The site on ArsD, an arsenical resistance operon repressor from Longimonas, posed a problem of mixed chemistry. Its helical surface and adjoining loops set nonpolar side chains beside acidic and polar ones, so a binder had to cover the greasy parts without leaving polar groups buried and unpartnered. The binder here was a nanobody. All structures and binding effects were predicted by computer, with no experiments behind them.

Target: MPLPTFSASLNRTKATMPKEATMPTIDVFDPPMCCSTGVCGPEADETLVAFSGALRKLRRHGAEVTRYNPSTTPEAFMDTAVVYDALMDDGHDVLPLILVDGEIVHTGDYPSRDELNQLVGLEPA

Starting nanobody: EVQLLESGGGLVQAGDSLRLSCAASGRIRSVYAIGWFRQAPGKEREFVAAIIWIFGDTYYADSVKGRFTISRDNAKNTVYLQMNSLKPEDTAIYYCAASTKITDEEELYEESVNYWGQGTQVTVSS

Numbering ran sequentially along each chain, not by an antibody scheme. At the start, the nanobody's CDR2 lay against target F77, M78, Y84, L87 and M88, with CDR1 and CDR3 contributing alongside it, and its framework N74 hydrogen-bonded to the backbone of target M88. Every round edited the incumbent, the best nanobody so far.

## Round 1: F55I

F55 in CDR2 rested on target P70, F77 and L87 and made a backbone hydrogen bond with H92. With isoleucine there, the design came out behind in the prediction and was dropped. It had no reliable binding pose. Isoleucine is hydrophobic too, so the loss suggested a need for the reach and flat face of the ring.

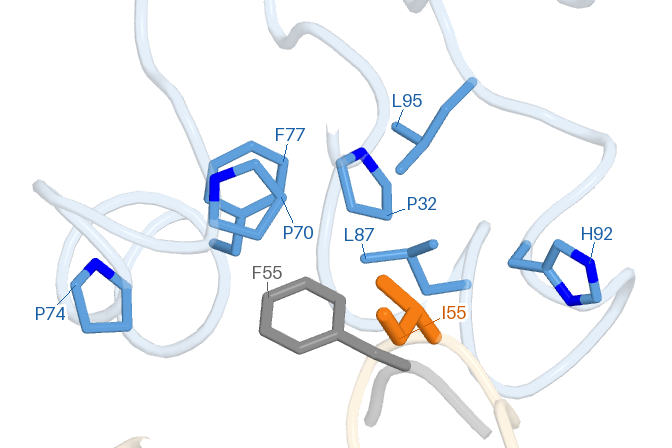
F55I near target P70, F77, L87 and H92, with the old side chain gray, the new one orange and target residues blue. Throughout, dashed lines are the polar contacts of just the one model drawn; the description keeps to bonds found in a majority of the models.

## Round 2: D104H

D104 in CDR3 had no consistent contact with the target. Histidine put the design far ahead in the prediction, making it the incumbent. H104 hydrogen-bonded to the backbone of target S71 and lay against S71 and P74. Its ring probably suited this loop by offering both a polar nitrogen and a flat surface, and removing a negative charge near target E75 may also have helped.

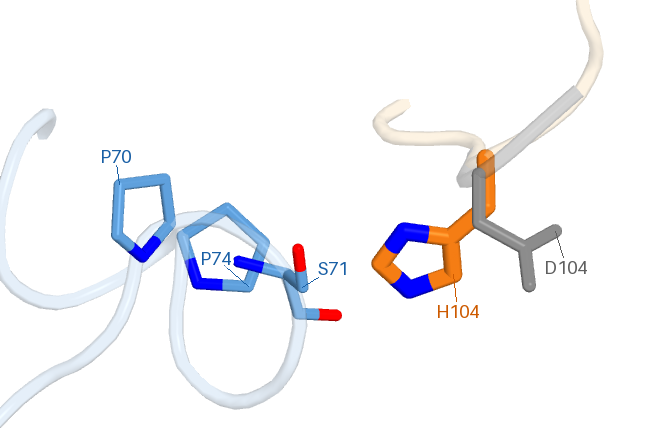
D104H beside target P70, S71 and P74.

## Round 3: R29K and I102Y

R29 in CDR1 leaned on target Y84 and formed a salt bridge with D85, while I102 in CDR3 touched P74 and E75. The pair of edits came out far behind in the prediction. K29 kept Y84 but lost the salt bridge, and Y102 kept only P74. Elsewhere, the binder's I54 lost target L87, and its F55 and H104 lost target P74. The whole interface seemed to have shifted, though either edit could have been responsible.

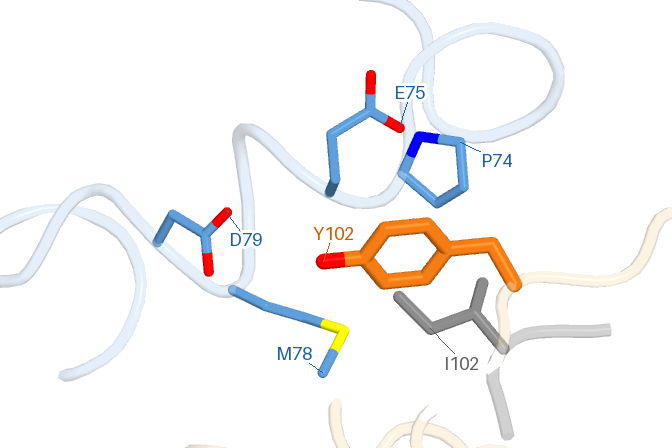
I102Y with target P74, E75, M78 and D79.

## Round 4: Y32G and F55K

Y32 in CDR1 covered target M78, and F55 now sat against P70, P74 and F77. The prediction placed this variant far behind, with no dependable pose. Glycine removed a side chain outright and lysine brought charge to a nonpolar patch, so both were plausible culprits.

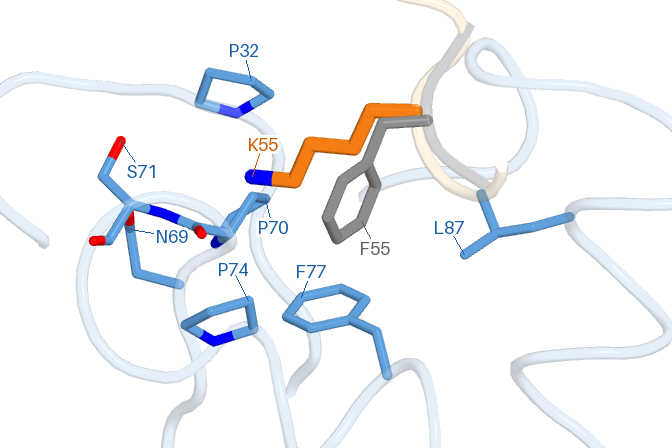
F55K laid onto the earlier design's pose, near target P70, P74 and F77.

## Round 5: I54V

I54 in CDR2 nestled among target F77, M78, Y84 and L87. Valine came out behind in the prediction, so isoleucine stayed. V54 held on to M78, Y84 and L87 and picked up M88, but no longer reached F77. Being one carbon smaller, it probably filled this hydrophobic hollow less completely.

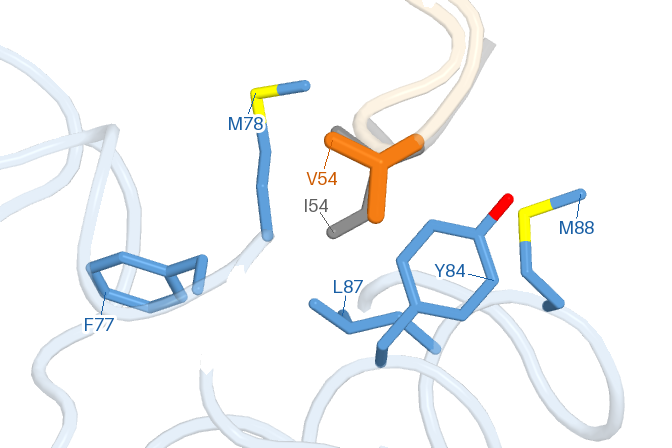
I54V among target F77, M78, Y84, L87 and M88.

## Round 6: R29L, I54F and I102F

These edits replaced the arginine on target Y84 and D85, the isoleucine in the hollow, and the isoleucine on target P74 and E75. Together they fell far behind in the prediction, and no trustworthy pose emerged. Leucine could not form the salt bridge, and either new ring might have crowded its neighbours, but the effects could not be separated.

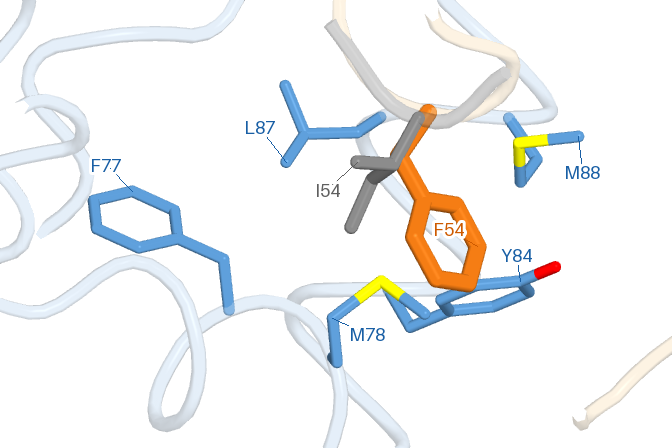
I54F laid onto the earlier design's pose, among target F77, M78, Y84 and L87.

## Round 7: W53L, I54V and H104L

W53 in CDR2 lay on target M88, I54 filled the hollow, and H104 engaged target S71 and P74. This combination came out ahead in the prediction, and all its edits passed into the new incumbent. L53 still touched M88, V54 met M78, Y84 and L87, and L104 touched S71 without the hydrogen bond. The binder's I102 also gained target M78.

The contacts did not readily explain the gain, especially as I54V alone had lost ground. Perhaps the smaller side chains together let the nanobody seat itself differently.

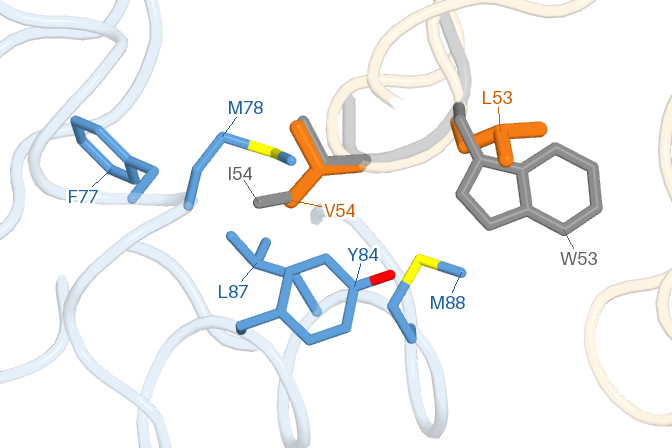
I54V and W53L against target M78, Y84, L87 and M88.

## Round 8: F55S and I102M

F55 was on target P70, P74 and F77, and I102 on P74, E75 and M78. In the prediction the edited design trailed far behind, without a settled pose. Serine probably left the nonpolar patch uncovered, while methionine traded a branched side chain for a more flexible one whose separate effect was unknown.

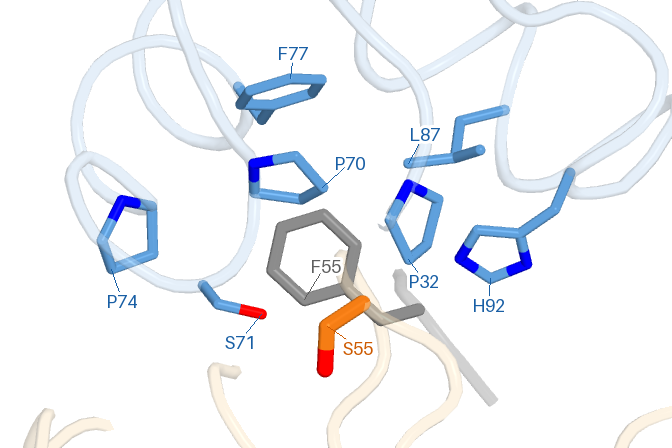
F55S near target P70, P74 and F77.

## Round 9: V54T

V54 contacted target M78, Y84 and L87. Threonine came out far behind in the prediction and gave no convincing pose. The two residues are nearly the same shape, with a hydroxyl in place of a methyl, so polarity was the likely problem. A hydroxyl in this hollow would give up water with little prospect of a replacement partner.

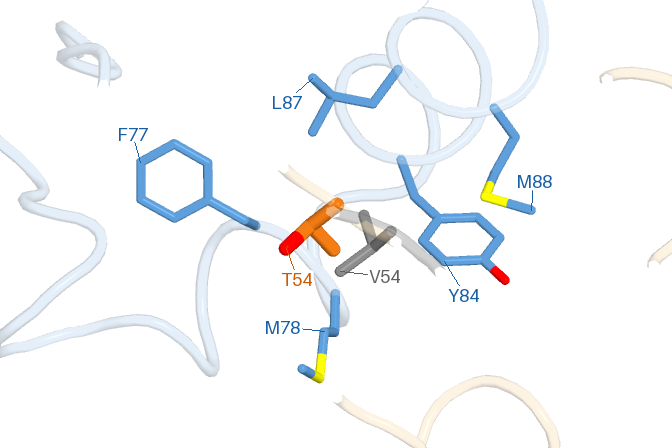
V54T among target M78, Y84 and L87.

## Round 10: V31D, L53V and F55D

V31 in CDR1 only grazed target M78, L53 rested on M88, and F55 covered P70, P74 and F77. The prediction left this variant far behind and could not place it reliably. Aspartates beside nonpolar surface on an already acidic target were a likely burden, though the shorter V53 may have contributed.

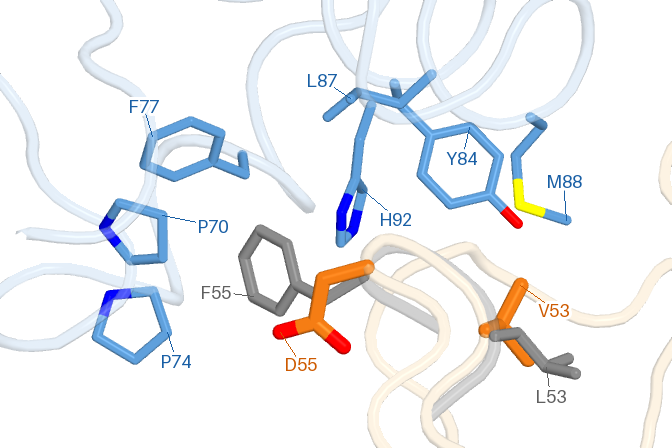
F55D and L53V laid onto the earlier design's pose, near target P70, F77 and M88.

## Round 11: R29I, L53W and I102Y

R29 now lay along target A81 and Y84, L53 on M88, and I102 on P74, E75 and M78. Changing them together came out far behind in the prediction, with the pose unresolved. Tryptophan had been accommodated at 53 earlier, whereas every variant with a ring at 102 had fared badly. Each of those had also lost R29, however, so the cause remained open.

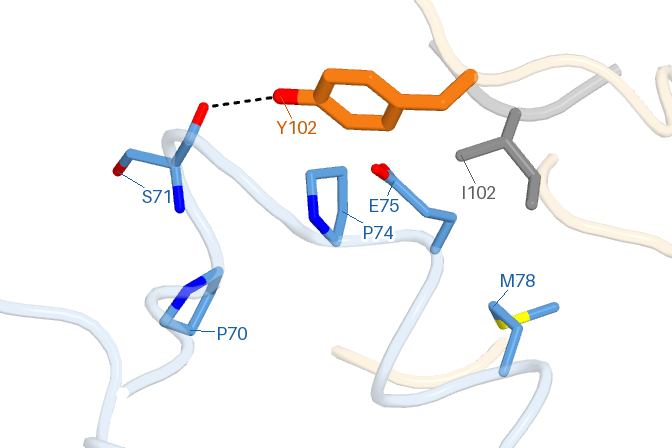
I102Y near target P74, E75 and M78.

## Round 12: A33S and L104H

A33 in CDR1 had no lasting target contact, and L104 touched target S71. The pair came out ahead in the prediction and was carried forward. S33 stayed off the target, while H104 restored the hydrogen bond to the S71 backbone and lay against S71, T72 and P74. That echoed round 2, although an indirect effect of serine on the nanobody's loops could not be excluded.

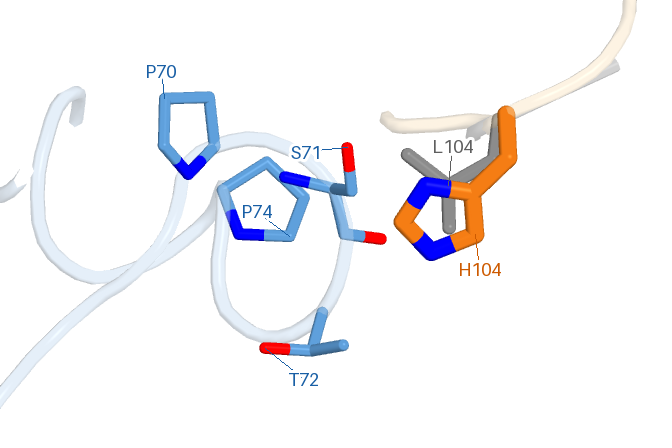
L104H beside target S71, T72 and P74.

## Round 13: V54H

V54 still sat against target M78, Y84 and L87. With histidine, the design dropped far behind in the prediction and lacked a credible pose. The ring was probably too polar for the hollow, as threonine had seemed to be, and perhaps too wide as well.

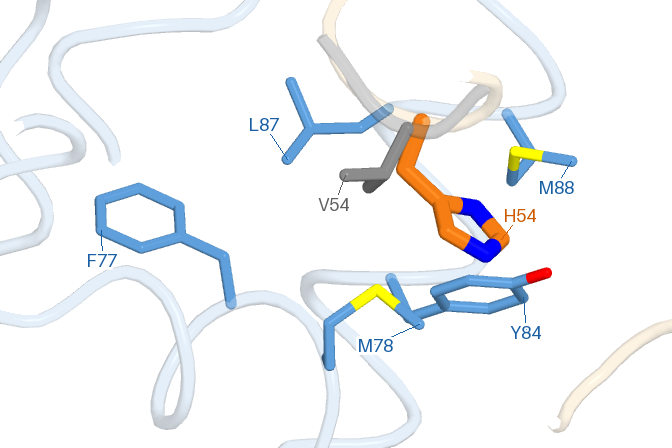
V54H laid onto the earlier design's pose, among target M78, Y84 and L87.

## Round 14: F55V and H104R

F55 covered target P70, P74 and F77, while H104 hydrogen-bonded to the S71 backbone and touched T72 and P74. The variant came out far behind in the prediction. R104 hydrogen-bonded to the backbones of target S71 and T72, touched P74 and formed a salt bridge with E75, and the binder's R29 gained target A81. V55, though, retained only P70. Exposed polar contacts compete with water and may not have repaid the lost aromatic packing, but arginine was never tested alone.

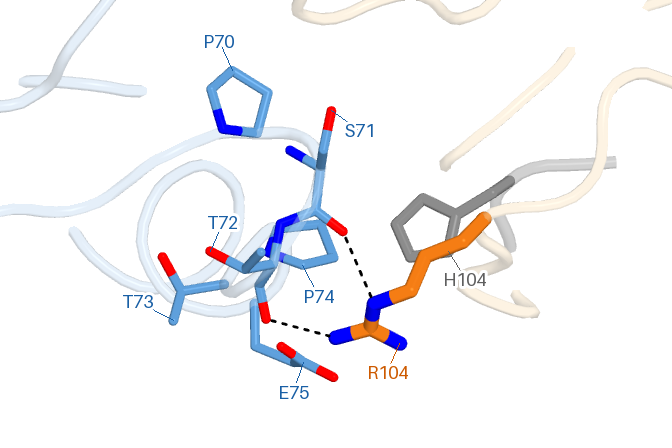
H104R with target S71, T72, P74 and E75.

## Round 15: L53W and H104D

L53 lay on target M88, and H104 on the S71, T72 and P74 stretch. Restoring both starting residues sent the design far behind in the prediction, with no firm pose. Losing histidine fitted the result of round 2, though tryptophan might also have sat poorly beside V54.

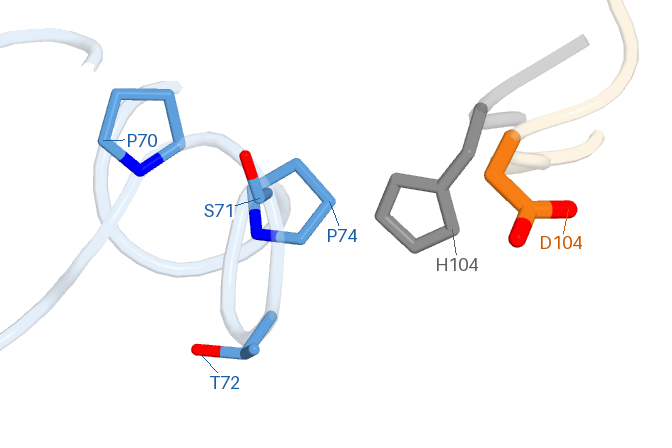
H104D near target S71, T72 and P74.

## What the target wanted

The best design was the incumbent from round 12, carrying A33S, W53L, I54V and D104H. It came out far ahead of the start in the prediction, with a confidently modelled interface.

Final nanobody: EVQLLESGGGLVQAGDSLRLSCAASGRIRSVYSIGWFRQAPGKEREFVAAIILVFGDTYYADSVKGRFTISRDNAKNTVYLQMNSLKPEDTAIYYCAASTKITHEEELYEESVNYWGQGTQVTVSS

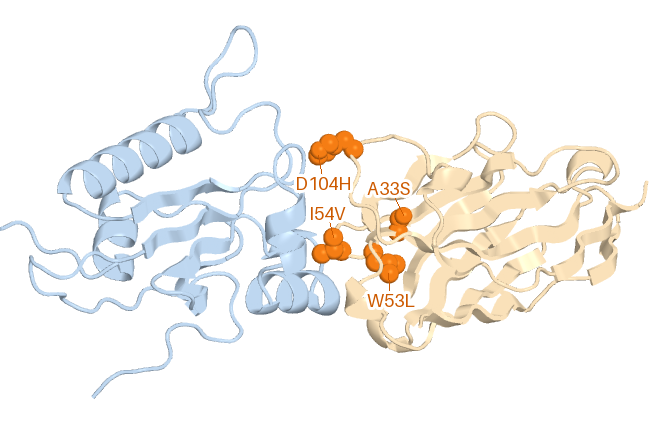
The final complex, with the target pale blue, the binder pale orange and side chains that differed from the start as orange spheres.

The predictions favored a hydrophobic CDR2: phenylalanine at 55 over target P70, P74 and F77, a compact aliphatic residue at 54 against target M78, Y84 and L87, and leucine at 53 on target M88. Isoleucine beat valine at 54 in the direct comparison, and valine advanced only alongside other edits. In CDR3 they favored histidine at 104, bonded to the backbone of target S71.

The binder's I102 and Y32 both met target M78, its R29 lay on target Y84 and hydrogen-bonded to the M78 backbone, and its N74 held the backbone of target M88. These were worth keeping, though none was tested alone.

The predictions disfavored polar residues at 54, aspartate at 104, and every variant that gave up the ring at 55. More tentatively, since other edits always came with them, they also disfavored aromatic residues at 102.